# Side-chain edits in a minibinder against ribosomal protein uS7

The target is a small ribosomal subunit protein uS7 domain-containing protein from Cryptophyceae.

Target sequence: MSVNIKKKLLISAYLKLFLKQGKQGKTEKLLKLSFSNLKKIKQMNPLLLFLDFIKKARPFCEVKSLRIRGSIQKIPVIIKQNRQKSLVLRWLLTNTVSRNEKTIVESLSKELIETVALQSRTIKVCDEMHKSAELNKIFIQFKN

Starting binder sequence: MSEEEKEEKLMDEIEELLKKAEENGSLSKKEGRALMVKVIALIIGLPKEEVDRILKDVLGIDN

Backbone model:
């Protein structure tokens, strides 16, 4: 069995357990309710939607402030893979918390759905980071 | 340890907890959180410690 297939089977098995399990902390209850709501809306495995979200929202470059010739300049740099994934997860959660829905459960569900549709604030933040890096590309000649 | 070896080990840990839950009918609160963190880590491709840190930092929720 390929590693990718085993990974998907484990995620699916976890979802079945997760949605039924009663002994949960606050974070698990939040995710359980959000994923249950998402499953009802999308009619598919919410964890697989989460995987698709990660693929769509990962940033690849950002702007870094560096000292060049005694002044601070904004230079585009490639983001390391772990930082890409960390930023995506942090953006999902921070943008969820900042939404104005009645419950954080509804907020998380909507942020995931909108990101898969490429219409979320998480996608906008990623696009703005890429646009900022592109605008500062002119200064690449200063790196030597 | 290679990223492939880390991922395989993580999958083994998840499978073991899933089997335990099936056999016992439940997991403890601590085991349930650990399983959730491990599955999220598997999906995203981050170390489980980083996932746990992010969840605590942003949601302010322990356990």
């Amino acid at each position: 069995m390929s590693v990718n297939i085993k990974k998907k089977l484990l995620i699916s098995a976890y979802l079945k357990l997760f949605l039924k399990q009663g002994k949960q902390g606050k974070t698990e209850k939040l995710l359980k309710l959000s994923f249950s709501n998402l499953k009802k809306i999308k009619q598919m495995n919410p964890l697989l939607l989460f995987l698709d979200f990660i693929k769509k929202a990962r940033p690849f470059c950002e702007v870094k402030s560096l000292r060049i010739r005694g002044s601070i300049q904004k230079i585009p740099v490639i983001i390391k893979q772990n930082r890409q994934k960390s930023l995506v997860l942090r953006w999902l959660l921070t943008n969820t918390v900042s939404r104005n829905e009645k419950t954080i459960v509804e907020s998380l569900s909507k942020e995931l759905i909108e990101t898969v549709a490429l219409q979320s604030r998480t996608i906008k933040v990623c696009d703005e980071m890429h646009k900022s890096a592109e605008l500062n590309k002119i200064f690449i000649q200063f790196k030597n | 340890m290679s990223e492939e070896e880390k991922e395989e080990k993580l999958m083994d840990e998840i499978e073991e907890l899933l089997k335990k839950a099936e056999e016992n009918g439940s997991l403890s609160k601590k085991e349930g959180r650990a399983l959730m963190v491990k599955v999220i880590a598997l999906i995203i491709g981050l170390p489980k410690e980083e996932v746990d840190r992010i969840l605590k930092d942003v949601l302010g929720i322990d356990n």

All structures and outcomes described here are computational predictions, and none has been tested by experiment.

## The loop and the second helix

Against the target, the L46I+E50A form is predicted to perform on a par with the starting design, which remains the current lead. In the binder's loop, I46 keeps the leucine's packing against target N82 and K85 and adds S86. On helix 3, A50 gives up the glutamate's hydrogen bond to S86. Either that bond contributes little or the extra nonpolar contact compensates for it.

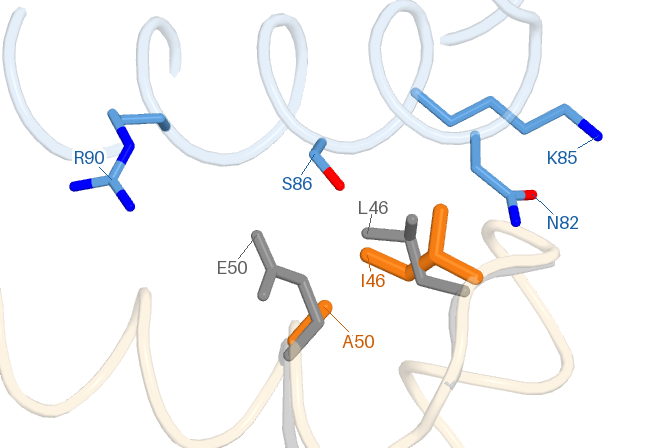
L46I+E50A beside target N82, K85, S86 and R90, with old side chains in gray, new ones in orange and target residues in blue. The close-ups each come from a single predicted structure, whose polar contacts are dashed; the text counts only contacts that most of the models share.

Under G32R+L42M, the predicted affinity moves upward, and this variant becomes the current lead. Both edits lie on helix 2. Where glycine offered no side chain, R32 forms a salt bridge with target E28. The flexible M42 loses the leucine's backbone hydrogen bond to target K7 but extends its packing from K7 to L10 and I11. Either change could account for the gain.

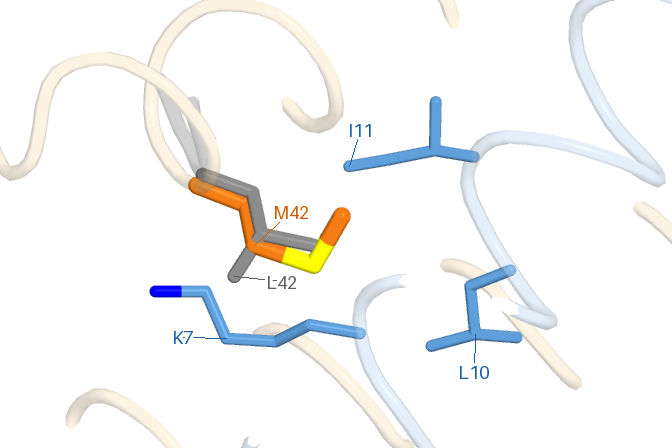
L42M with target K7, L10 and I11.

Introducing K29R+R33F+V39T+M42L into helix 2 strengthens predicted binding, and all four edits are carried forward. R33 hardly reached the target, whereas F33 lies against target L93, T96, V97 and I104, a largely nonpolar patch well suited to an aromatic ring. R29 hydrogen-bonds to the backbone of V97, where lysine had no stable contact, and binder R32 now rests on I104. T39 retains the valine's contact with target Y14, and the restored L42 touches K7 and I11. The newly covered patch is a plausible source of the gain, although no edit is isolated.

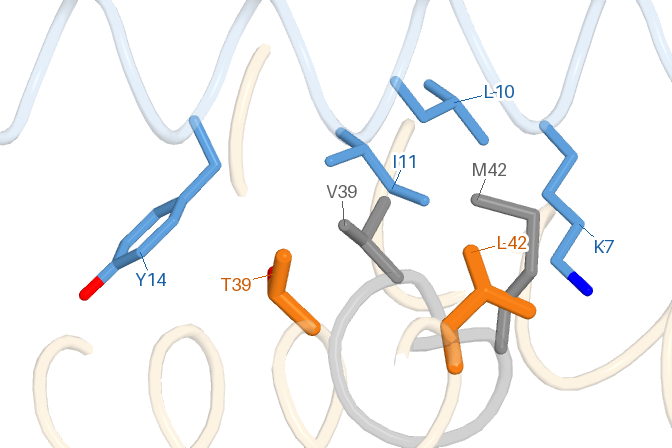
M42L and V39T with target K7, L10, I11 and Y14.

For F33I+I43F+G45L+L46S, the direction of predicted binding is steeply downward, and the edits are discarded. No reliable complex emerges, so only the former contacts can guide interpretation. The variant shrinks binder F33, enlarges I43 where it meets target I11 and L47, and makes position 46 polar beside target K85 and S86. Replacing G45 may also restrict a loop that relies on glycine's flexibility.

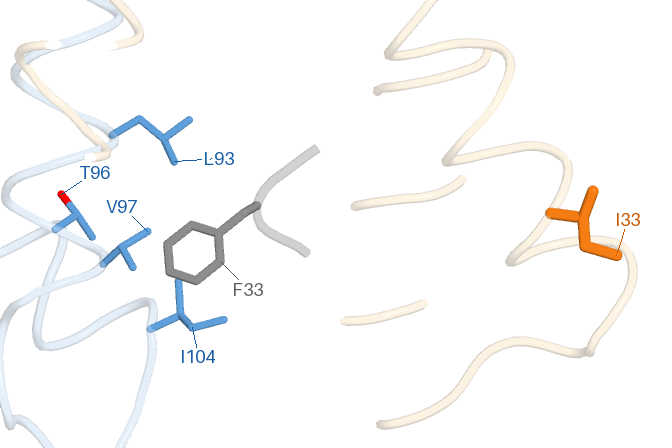
F33I overlaid on the earlier pose, with target L93, T96, V97 and I104.

## The face around target L89 and L93

As a variant of the current lead, R29K+K30E+I40T+L59F is predicted to be a much weaker binder and is not retained. On helix 2, K29 loses the hydrogen bond to target V97, position 30 stays out of contact, and T40 only grazes target F50, where isoleucine packed against F50 and L89. At the end of helix 3, F59 keeps target L93 and adds T27, but binder F33 loses L93 and V97. The added ring may disturb the neighbouring packing.

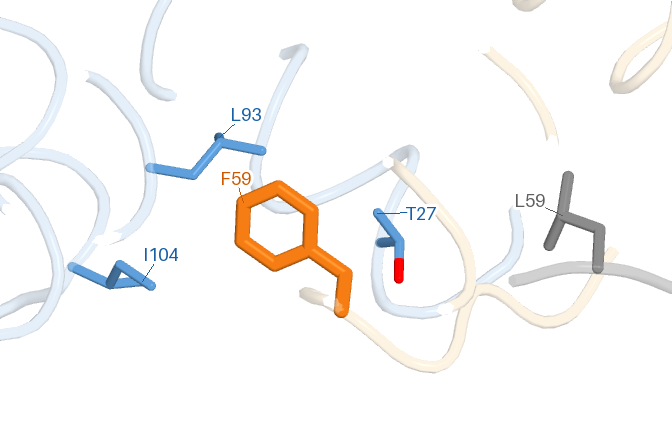
L59F with target T27, L93 and I104, the earlier binder overlaid on the new pose.

The I43F+I54Q form is expected to perform far worse against the target than the current lead, which stands. On helix 2, F43 adds target F50 and L51 to the isoleucine's contacts. On helix 3, Q54 still lies against target L89 and R90 and makes new hydrogen bonds to S86 and the R90 backbone. Binder F33, however, loses L93, and R32 trades I104 for E28. The local gains may come at the cost of shifting helix 2 or burying a polar amide.

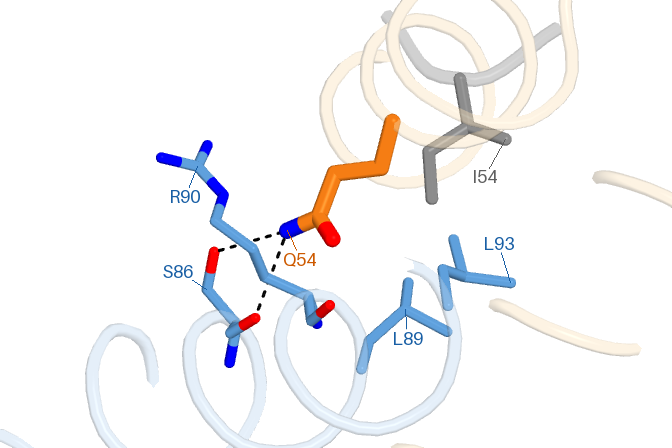
I54Q with target S86, L89, R90 and L93, the earlier binder overlaid on the new pose.

With F33I+L55M, the modelled affinity moves downward, and neither edit is kept. Isoleucine at 33 reaches only I104 of the target patch that phenylalanine covered, and binder M36 loses target L93. Position 55 on helix 3 goes from a marginal contact with L93 to no stable contact. The smaller side chain at 33 is the likelier cause, suggesting that the patch needs reach as well as hydrophobicity.

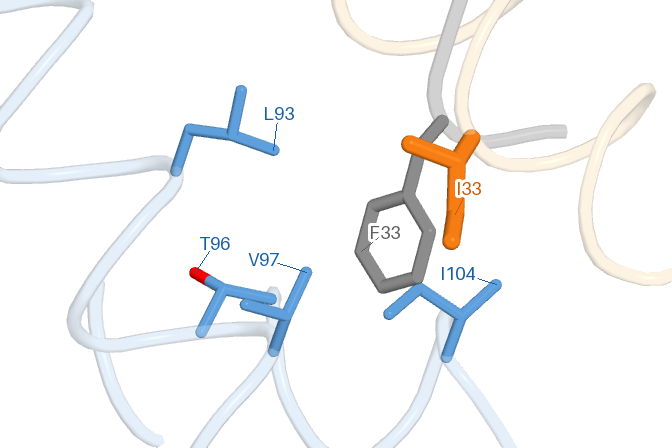
F33I with target L93, T96, V97 and I104.

## The target's N-terminal helix

Placing L18I+L35Q in the binder greatly weakens predicted binding, so the current lead is unchanged. The variant has no dependable pose. L18 on helix 1 only brushed the target, while L35 on helix 2 packed against target Y14. Glutamine may be too polar for that site, and β-branched isoleucine may fit helix 1 less well than leucine.

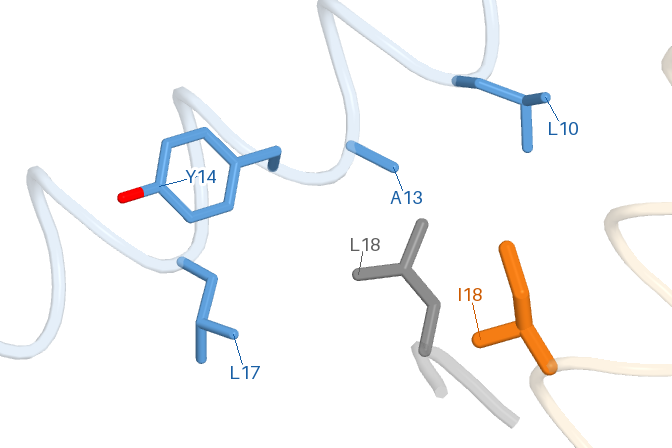
L18I overlaid on the earlier pose, with target L10, A13, Y14 and L17.

For E8S+L18W, predicted binding shows no clear movement, and the current lead stays. On helix 1, the large W18 ring turns slight contacts into packing against target A13, Y14 and L17, while S8 loses the glutamate's contact with target V3. Binder E15 also leaves target L10, and R29 loses its bond to V97. Position 18 evidently has room for bulk, but gains and losses may cancel.

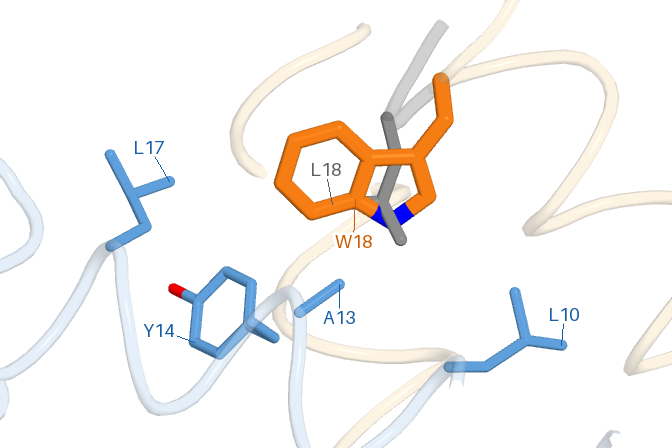
L18W with target L10, A13, Y14 and L17.

The M11E+F33V+L35R+E50D variant is modelled as a far weaker binder than the current lead and is set aside. It adopts a different pose, in which V33 meets target H130 instead of its former patch. Binder M11 had packed against target V3, K6, K7 and L10, L35 against Y14, and E50 had paired with S86 and R90. None of their replacements holds a stable contact. Putting charges at two nonpolar packing positions probably helps to dislodge the binder.

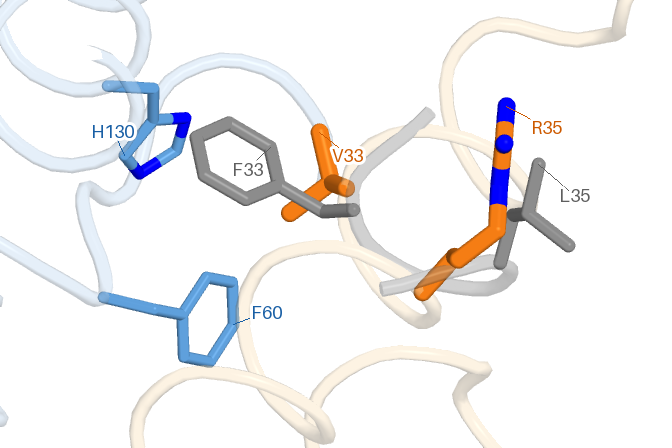
F33V and L35R with target F60 and H130, the earlier binder overlaid on the new pose.

Against the target, the M11F+D12S form is predicted to perform far worse than the current lead and is dropped. Its placement is uncertain. On helix 1, a rigid ring replaces the methionine that fitted among target V3, K6, K7 and L10, and serine cannot reproduce the salt bridge from binder D12 to K6. Poor shape, lost charge pairing or both could be responsible.

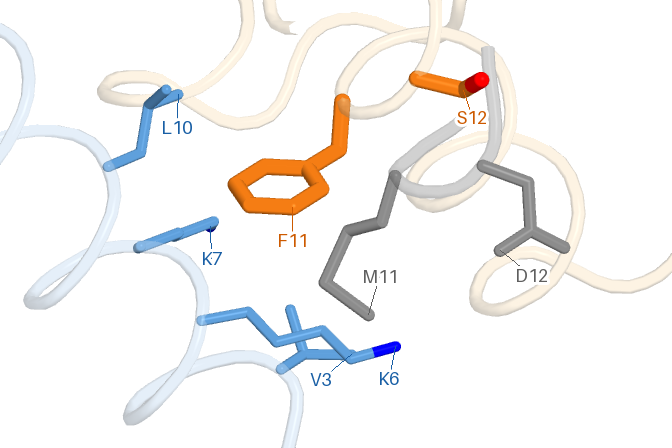
M11F+D12S with target V3, K6, K7 and L10.

## The loop and its flanking helices

Under L46D+L59Y, the computed affinity falls sharply, and the edits are not adopted. No trustworthy pose is found. Although aspartate might seem a good partner for target K85, binder L46 made a packing contact there, which a short charged group would replace poorly. Tyrosine also adds bulk and a hydroxyl where binder L59 met target L93.

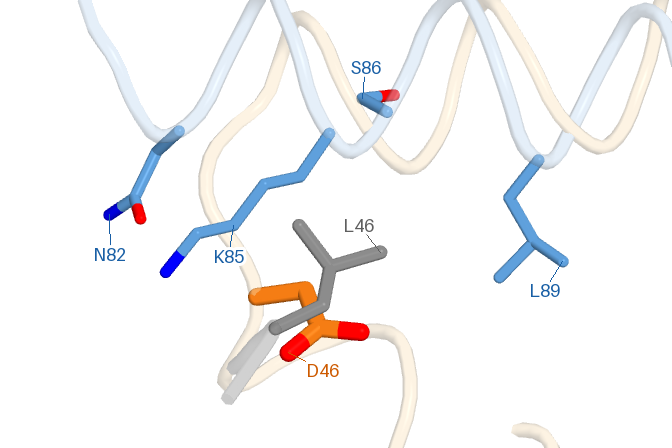
L46D overlaid on the earlier pose, with target N82, K85, S86 and L89.

Making L35M+T39R+L46N+E50R in the binder severely weakens predicted binding, leaving the current lead in place. The complex again cannot be placed with confidence. Binder positions 35 and 39 both packed against target Y14, where a long charged arginine may not fit. N46 makes the loop contact polar, and R50 puts a positive charge where glutamate paired with target R90, potentially turning attraction into repulsion.

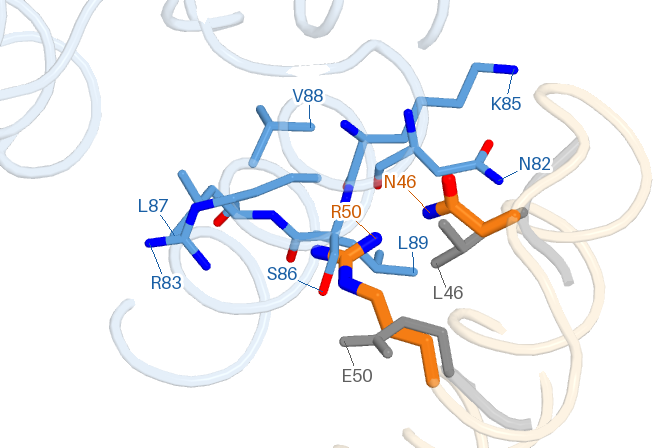
E50R and L46N overlaid on the earlier pose, with target N82, R83 and K85 through L89.

For E7A+I14F+L42V+I43A, the predicted direction is strongly downward, and the variant is not kept. No credible pose is available. On helix 1, alanine removes the charge that paired with target K7, and phenylalanine enlarges a side chain that met target L10. On helix 2, V42 and A43 shorten the residues that covered target K7, I11 and L47, plausibly leaving a gap.

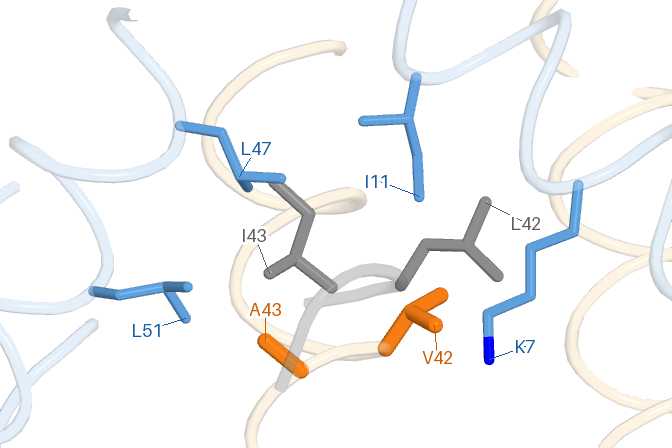
I43A and L42V overlaid on the earlier pose, with target K7, I11, L47 and L51.

## The two ends of the second helix

Relative to the current lead, L42I+L59Y is expected to be a much weaker binder and goes no further. I42 preserves the leucine's contacts with target K7 and I11, but Y59 leaves target L93 and scarcely reaches V97. Nearby, binder M36 loses L93, R32 loses I104 and R29 loses V97. These losses point toward the tyrosine, consistent with the other variants bearing a ring at 59, although that edit never appears alone.

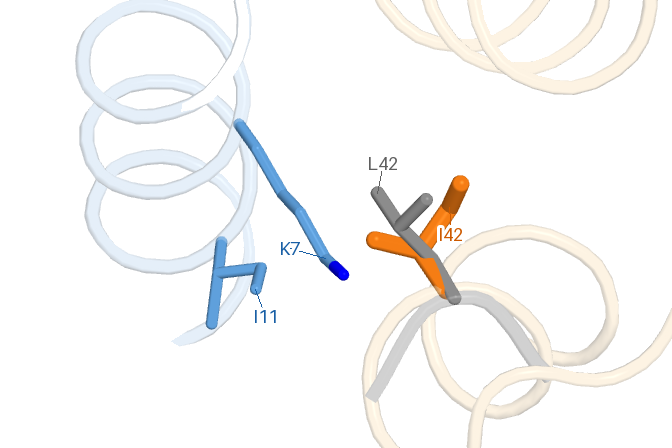
L42I with target K7 and I11.

The E7D+R29Y form is predicted to perform far worse against the target, and the current lead is retained. Aspartate keeps the charge at binder position 7 but is shorter, and the salt bridge to target K7 disappears. Y29 exchanges the hydrogen bond to target V97 for packing on I104, while binder R32, M36 and V37 lose target I104, L93 and L89, respectively. Both the shortened acid and a ring that unsettles helix 2 may contribute.

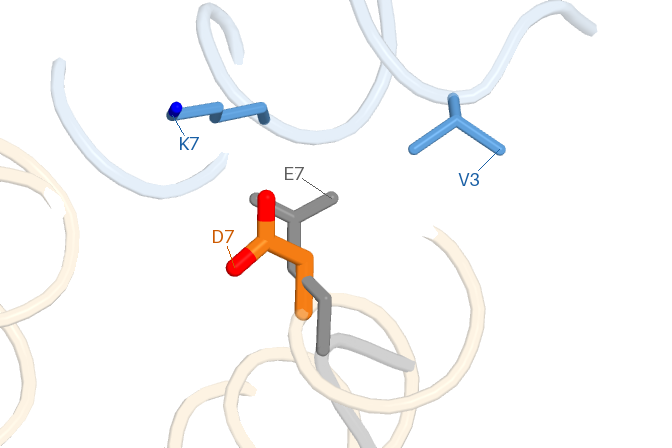
E7D with target V3 and K7.

Under R29V+I40T, the predicted affinity moves upward, and this variant becomes the current lead. V29 also gives up the bond to target V97 and packs on I104, but here binder R32, F33, M36 and V37 keep their hold on that face. T40 retains target L89 while losing F50, and binder M36 and V58 gain target L92 and T94. Smaller side chains may let the helices settle more closely. The earlier variant containing I40T therefore probably suffered from its accompanying edits or their combination.

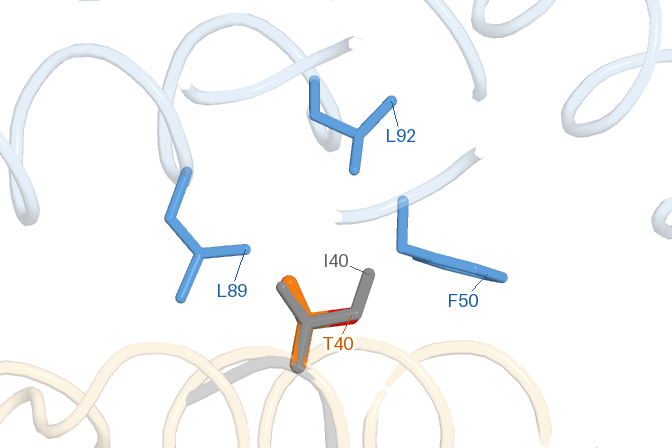
I40T with target F50, L89 and L92.

## What the target asks of a binder

The best design overall is the R29V+I40T variant, which differs from the start by K29V+G32R+R33F+V39T+I40T and is predicted to bind far better, with a confidently modelled interface.

Final binder sequence: MSEEEKEEKLMDEIEELLKKAEENGSLSVKERFALMVKTTALIIGLPKEEVDRILKDVLGIDN

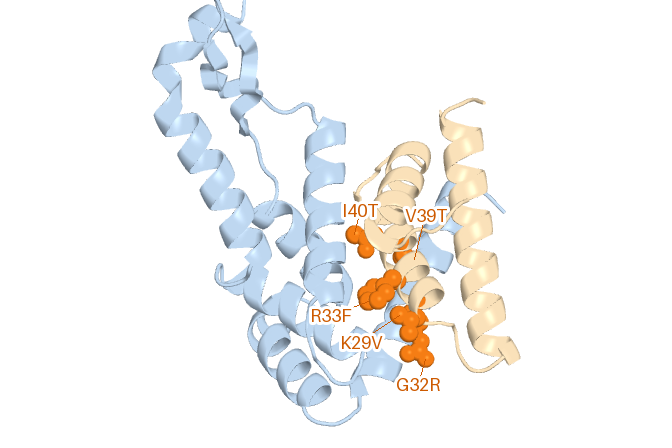
The final complex, with the target in pale blue, the binder in pale orange and side chains that differ from the start as orange spheres.

The predictions favor broad nonpolar coverage of the target face formed by L89, L92, L93, T96, V97 and I104. Binder F33 supplies an aromatic ring there, supported by compact V29, the long R32 side chain, M36, V37 and small T40, and by aliphatic I54, V58 and L59 on helix 3. Along the target's N-terminal helix, they favor flexible M11, aliphatic L35, L42 and I43, and a small residue such as T39 against target Y14. The loop suits leucine or isoleucine at 46.

Acidic binder residues complement the target's basic ones: E7 pairs with K7, D12 and E15 with K6, and D57 with R90. Binder positions 8 and 18 appear more permissive, as does 50, which accepts alanine alongside L46I.

The predictions disfavor smaller side chains at binder position 33, rings at 11, 29, 43 or 59, polar or charged residues at 11, 35, 46 or 54, and shortening or removing the acids at 7 and 12. Because every variant combines edits, these preferences remain inferences. Across the series, a new local contact is not enough when the surrounding packing is lost.